Biochemist: The target is a cold-shock protein: MATGTVKWFNNQKGYGFIEPDDGGADVFVHISAVEKAGMSTLREGQKISFDVQQDPKKGKSSATNLKEAA

The starting antibody Fv, numbered sequentially along each chain, is: VH: QVQLQQPGADLVRPGVSVKLSCKASGYISARDDINWVKQRPGQGLEWIGMIFLGTGAARLSQKFKDKATLTVDKSSSTAYMQLSSPTSEDSAVYYCARSKERETYFDYWGQGTLVTVSA VL: DIVLTQSPASLTVSLGQRATISCRASKSVLDKGINELEWYQQKPGQPPKLLIYRASNLQSGIPARFSGSGSRTDFTLTINPVEADDVATYYCQQGVASPTTFGGGTKLEIK

Structural biologist: Every structure and effect on binding here is a computed prediction, presumably a reasonable guess, and none is measured.

Biochemist: Does VL Ser98 to Leu enhance binding to the target?

Structural biologist: No, it is predicted to reduce binding. The serine, in CDR-L3, rests against target Gln12. With leucine there is no reliable model of the complex, so I can only infer that a greasy, branched side chain suits this polar neighbour poorly.

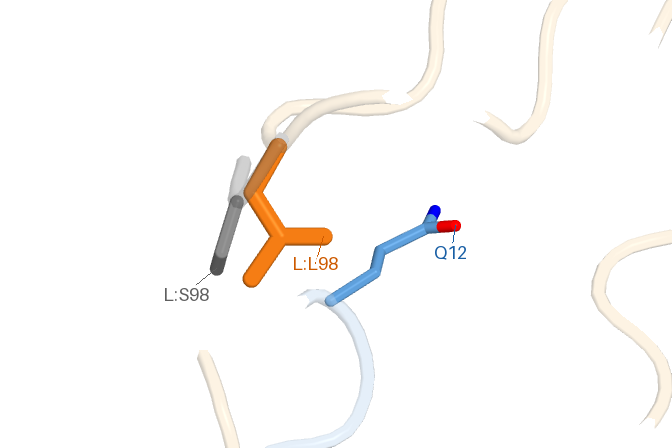
VL Ser98 to Leu beside target Gln12, with the old side chain gray, the new one orange and the target blue. Each close-up shows one of several predicted models, with close polar atoms joined by dashes; the text goes by what most predictions agree on, which may be fewer bonds.

Biochemist: Predict the consequence of VH Phe52 to Val with VH Ser99 to Leu for target engagement.

Structural biologist: Probably far weaker engagement. VH Phe52, in CDR-H2, meets an aromatic patch of target Tyr15, Phe17 and Phe28, while VH Ser99, in CDR-H3, hydrogen-bonds to target Lys13. The variant cannot be placed with confidence. Losing either the ring or the hydroxyl could be responsible.

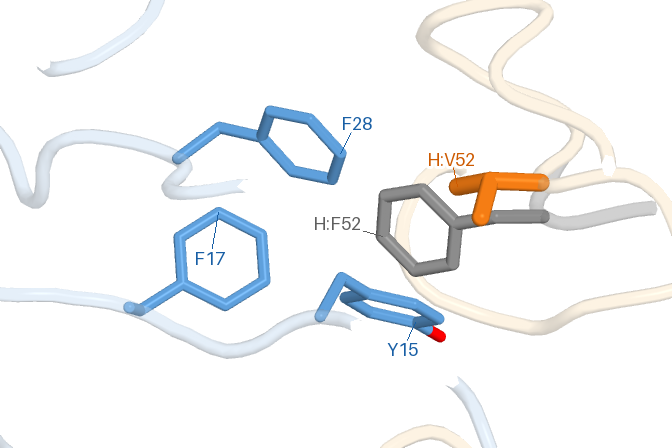
VH Phe52 to Val, with target Tyr15, Phe17 and Phe28.

Biochemist: True or false: VH Arg31 to Val with VH Ser99 to Ala would outperform the incumbent.

Structural biologist: False, it is predicted to underperform. VH Arg31, in CDR-H1, lies against target Phe17 and forms a salt bridge with target Asp26, although it sits near the like charge of target Lys7. Valine cannot keep that bridge, nor alanine the serine's hydrogen bond. With no dependable pose, I cannot separate the effects.

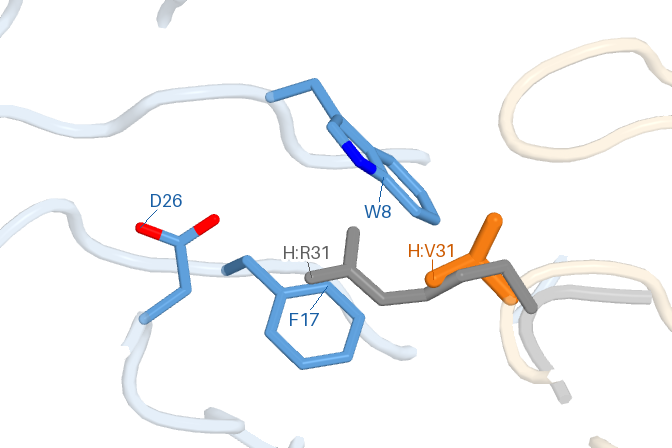
VH Arg31 to Val, with target Trp8, Phe17 and Asp26.

Biochemist: Statement: VH Phe52 to His would impair recognition of the target. True?

Structural biologist: Not true; predicted recognition stays steady. Histidine keeps the contact with target Tyr15 but gives up Phe17 and Phe28. A smaller, more polar ring appears sufficient here, and the starting design remains the incumbent.

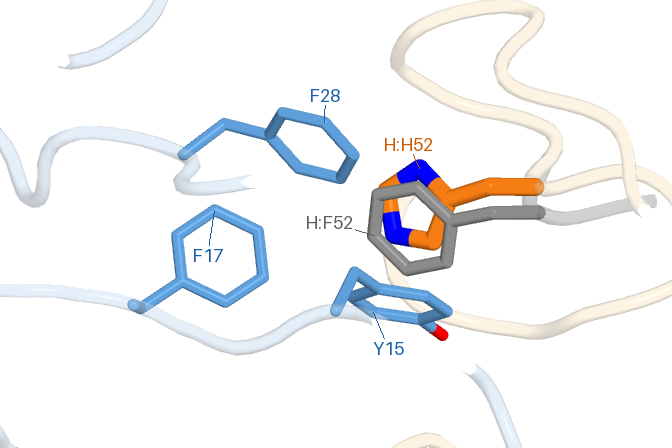
VH Phe52 to His, with target Tyr15, Phe17 and Phe28.

Biochemist: Does VH Thr55 to Tyr enhance binding?

Structural biologist: No, modelled binding is essentially unaltered. This CDR-H2 threonine touches target Phe28 and Lys60, with a backbone hydrogen bond to the latter. Tyrosine touches both, reaches target Phe17, and hydrogen-bonds instead with target Lys58 and the Ser61 backbone. Meanwhile VH Ala57 loses target Phe28, which may offset the gains.

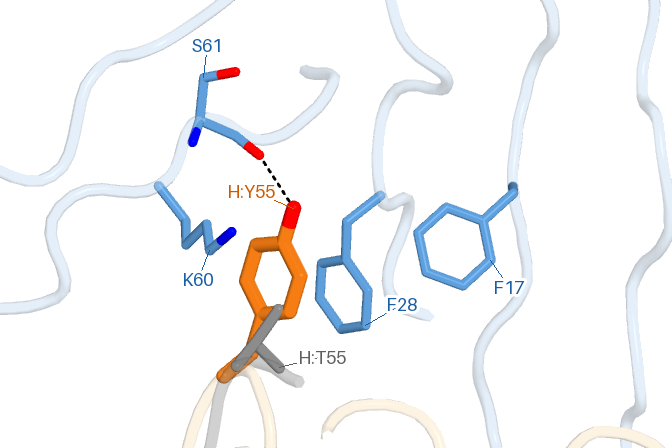
VH Thr55 to Tyr, with target Phe17, Phe28, Lys60 and Ser61.

Biochemist: Predict the consequence of combining VH Phe52 to His and VH Thr55 to Tyr.

Structural biologist: Probably stronger engagement, and this design becomes the incumbent. VH His52 sits on target Tyr15, while VH Tyr55 covers target Phe17, Phe28 and Lys60. VH Lys100 and Glu101 gain backbone hydrogen bonds to target Lys13 and Tyr15, respectively, though VH Glu101 loses its hydrogen bond to target Trp8. VH Arg31 loses both its bridge to target Asp26 and its closeness to target Lys7. Neither substitution helps alone, so perhaps these rings share the aromatic patch better than two large ones do.

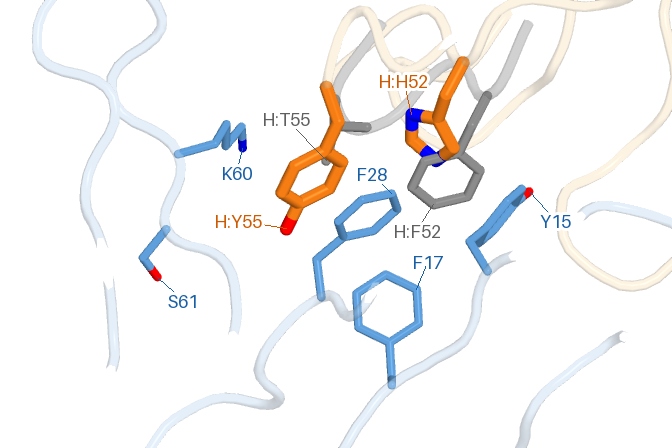
VH Thr55 to Tyr and VH Phe52 to His, with target Tyr15, Phe17, Phe28, Lys60 and Ser61.

Biochemist: True or false: adding VH Met50 to Val and VH Gly56 to Pro would outperform this incumbent.

Structural biologist: False, it is expected to underperform. VH Met50 lies against target Lys13 and Tyr15, whereas the shorter valine only grazes Lys13. That lysine also trades packing with VH Thr104 for VH Asp33. Neither glycine nor proline at VH 56 holds a steady contact. The cost could come from lost reach or from proline constraining CDR-H2.

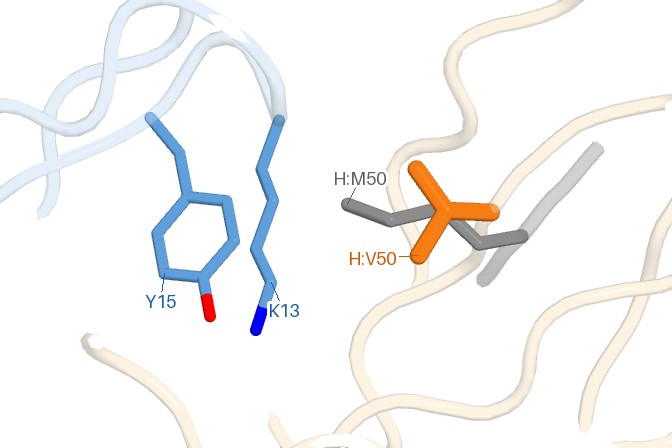
VH Met50 to Val, with target Lys13 and Tyr15.

Biochemist: Statement: VH His52 to Glu would impair recognition. True?

Structural biologist: Not true; computed recognition holds steady, and histidine stays. Glutamate also rests on target Tyr15, so a ring seems dispensable with VH Tyr55 present. VH Arg31 regains its bridge to target Asp26 but again approaches target Lys7, and losses elsewhere include the bond from VH Lys100 to target Lys13. These shifts may cancel.

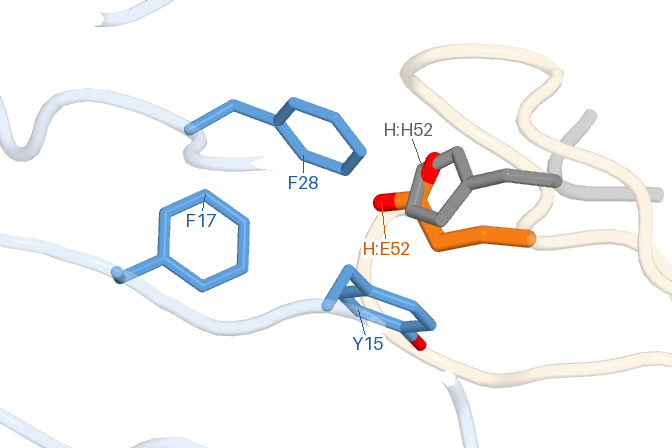
VH His52 to Glu, with target Tyr15, Phe17 and Phe28.

Biochemist: Does VH Asp33 to Glu with VH Tyr55 to Lys enhance binding?

Structural biologist: No, it reduces predicted binding. In CDR-H1, glutamate preserves the aspartate's salt bridge to target Lys13 and hydrogen bond to target Tyr15. Lysine at VH 55 keeps target Phe28 but loses Phe17 and Lys60. VH Arg31, Ser99 and Thr104 also lose contacts. Thinner aromatic coverage is a plausible cause, but the longer acid could also disturb its neighbours.

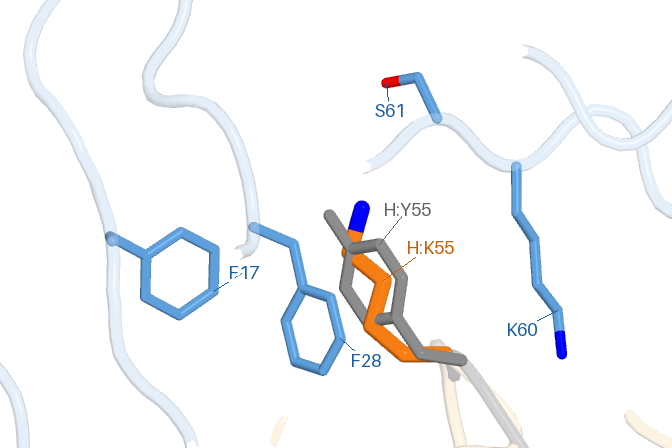
VH Tyr55 to Lys, with target Phe17, Phe28, Lys60 and Ser61.

Biochemist: Predict the consequence of VH Gly56 to Trp with VH Thr104 to Leu.

Structural biologist: Probably weaker engagement. Tryptophan adds a contact with target Lys58, and leucine, in CDR-H3, meets target Gln12 and Lys13 as threonine does. VH Asp33 even gains packing against target Lys13. The contacts do not explain the decline.

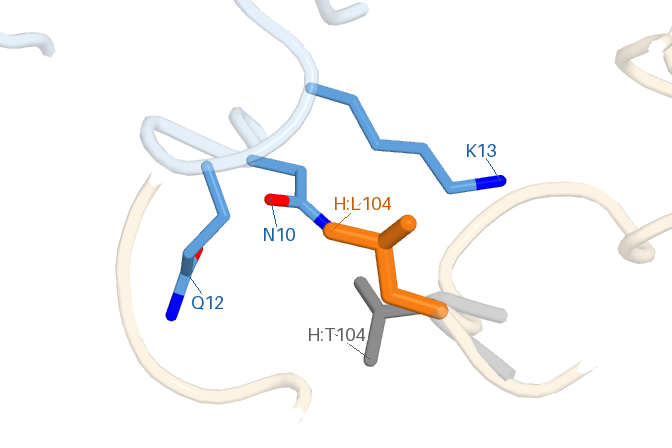
VH Thr104 to Leu, with target Asn10, Gln12 and Lys13.

Biochemist: True or false: VH Tyr55 to Thr with VL Ala97 to Ser would outperform the incumbent.

Structural biologist: False, it underperforms in the prediction. Threonine keeps target Phe28 and makes a backbone hydrogen bond to target Lys58, but loses Phe17 and Lys60. VH Met50 and Glu101 also lose interactions with target Tyr15. VL 97 only brushes target Gln12 either way, making the missing tyrosine the likelier cause.

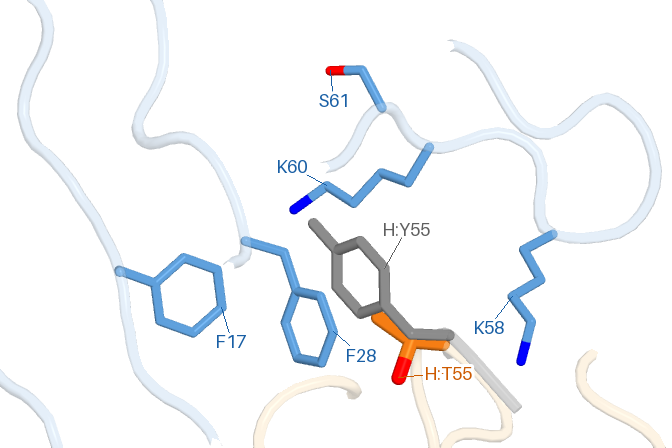
VH Tyr55 to Thr, with target Phe17, Phe28, Lys58, Lys60 and Ser61.

Biochemist: Statement: VL Ala97 to Ser with VL Thr100 to Ser would impair recognition. True?

Structural biologist: Not true; recognition is predicted to stay steady, and neither is kept. Both CDR-L3 positions scarcely reach target Gln12, before or after. This supports attributing the previous design's decline to the loss of VH Tyr55.

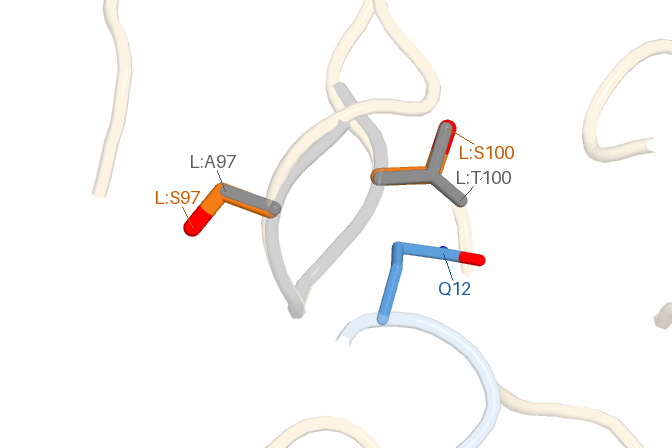
VL Ala97 to Ser and VL Thr100 to Ser, with target Gln12.

Biochemist: Does VH Met50 to Lys enhance binding?

Structural biologist: No, predicted binding is about the same, so methionine stays. Lysine loses target Tyr15, but still lies along target Lys13 and hydrogen-bonds to its backbone. A long, flexible side chain seems acceptable here even with a positive tip.

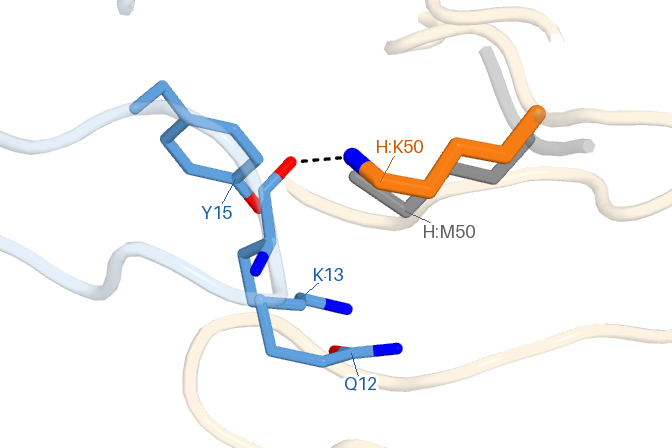
VH Met50 to Lys, with target Gln12, Lys13 and Tyr15.

Biochemist: Predict the consequence of VH Gly56 to Ala.

Structural biologist: Probably no change in engagement, and glycine stays. Neither residue makes a lasting contact with the target. The loop apparently accepts a methyl group, which leaves open whether proline or tryptophan would be tolerated alone.

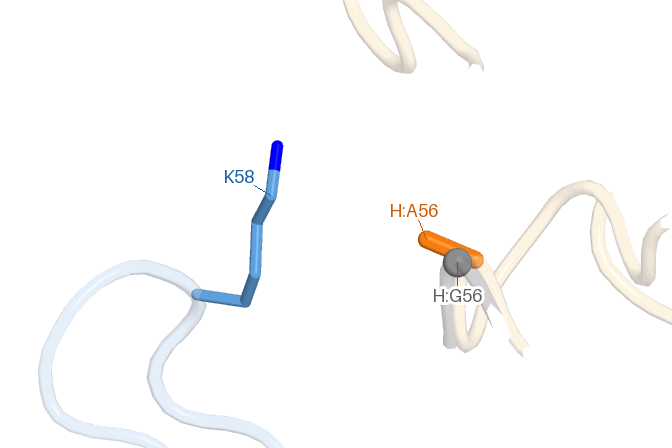
VH Gly56 to Ala, with target Lys58.

Biochemist: True or false: VL Val96 to Leu would outperform the incumbent.

Structural biologist: False, the two are predicted to tie, so valine stays. Either side chain only skims target Gln12, and a conservative swap at the fringe of the interface presumably has little to act on.

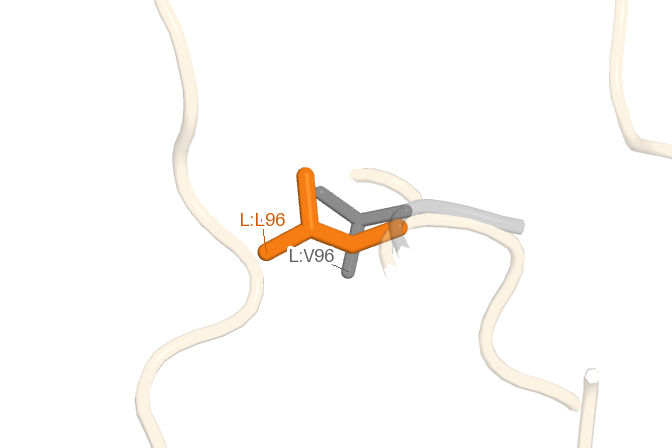
VL Val96 to Leu, with no target residue close enough to be drawn.

Biochemist: Statement: VL Ser98 to His would impair recognition. True?

Structural biologist: Not true; predicted recognition improves, and the histidine joins the incumbent. Where serine rests against target Gln12, histidine only lightly touches target Asn11 and Gln12, and VH Arg31 loses target Phe17. Those contacts do not account for the gain. Given the earlier leucine result, this amide-rich edge may prefer a polar partner.

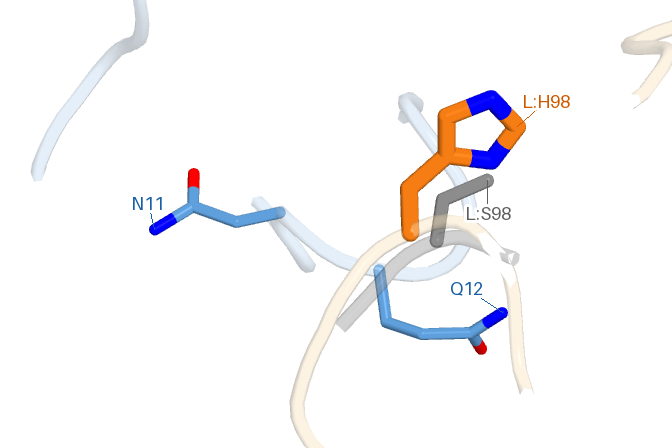
VL Ser98 to His, with target Asn11 and Gln12.

Biochemist: Does VH Arg59 to Tyr enhance binding?

Structural biologist: Yes, it enhances predicted binding and is carried forward. This CDR-H2 arginine hydrogen-bonds to the backbone of target Asn11 and Gln12 and touches target Gly14 and Ile31. Tyrosine gives up those bonds and lies across target Gln12, Lys13, Gly14 and Ile31. VH Arg31 recovers target Phe17, while VH Glu101 loses its backbone bond to target Tyr15. A flat ring may fit this stretch better, and removing a positive charge near target Lys13 may also help.

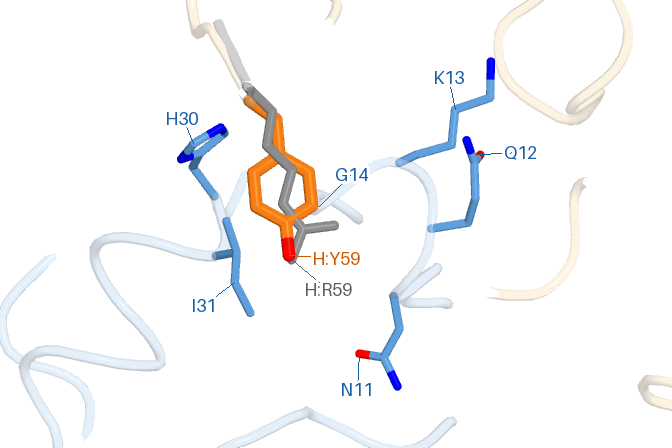
VH Arg59 to Tyr, with target Asn11, Gln12, Lys13, Gly14, His30 and Ile31.

Biochemist: Predict the consequence of VH Glu101 to Tyr with VL His98 to Phe.

Structural biologist: Probably far weaker engagement. In the incumbent, VH Glu101 lies against target Trp8 and Tyr15, and VL His98 borders target Asn11 and Gln12. The variant has no trustworthy pose. Tyrosine might crowd CDR-H3, or phenylalanine might suit the polar edge poorly, but neither substitution is tested alone.

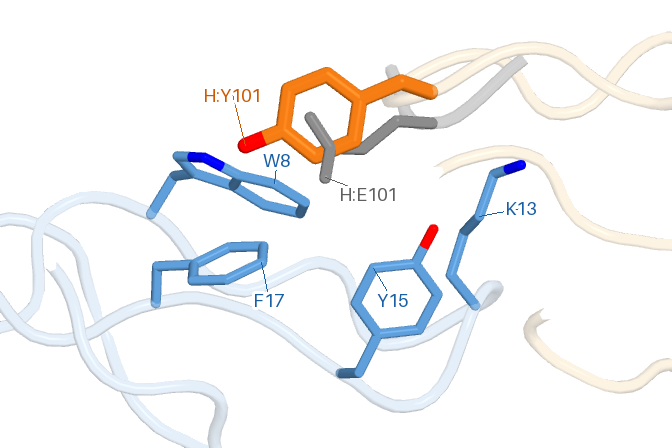
VH Glu101 to Tyr, laid onto the earlier design's pose, with target Trp8, Lys13, Tyr15 and Phe17.

Biochemist: Which design is best overall?

Structural biologist: The one combining VH Phe52 to His, VH Thr55 to Tyr, VH Arg59 to Tyr and VL Ser98 to His. It is predicted to bind far better than the start, with moderate confidence in the modelled interface. Its sequence is: VH: QVQLQQPGADLVRPGVSVKLSCKASGYISARDDINWVKQRPGQGLEWIGMIHLGYGAAYLSQKFKDKATLTVDKSSSTAYMQLSSPTSEDSAVYYCARSKERETYFDYWGQGTLVTVSA VL: DIVLTQSPASLTVSLGQRATISCRASKSVLDKGINELEWYQQKPGQPPKLLIYRASNLQSGIPARFSGSGSRTDFTLTINPVEADDVATYYCQQGVAHPTTFGGGTKLEIK

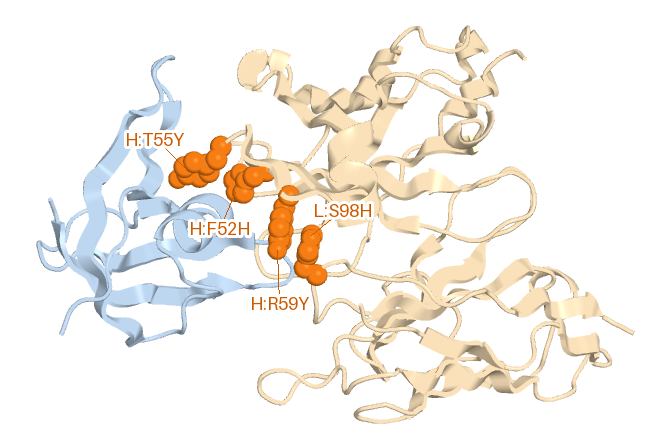
The whole final complex, with the target pale blue, the binder pale orange and side chains that differ from the start as orange spheres.

Biochemist: What does this target want from a binder?

Structural biologist: The predictions favor covering its exposed aromatics and surrounding its Lys13, mostly through VH. Tyrosine at VH 55 covers target Phe17, Phe28 and Lys60, paying off alongside histidine at VH 52, where glutamate does about as well. Tyrosine at VH 59 covers target Gln12 through Gly14, plus Ile31. VH Arg31 also meets target Phe17, and VH Glu101 and Arg102 rest on target Trp8.

Around target Lys13, the favored design keeps an acid at VH 33, a long side chain at VH 50, a small hydroxyl at VH 99 and backbone hydrogen bonds from CDR-H3. VL contributes at the rim, where histidine is preferred at 98 and conservative changes at 96, 97 and 100 matter little.

The predictions argue against removing VH Tyr55 or making VL 98 hydrophobic. They also suggest caution with valine at VH 31, 50 or 52, proline or tryptophan at VH 56, nonpolar residues at VH 99, and extra bulk at VH 33, 101 or 104, although those warnings all come from paired substitutions.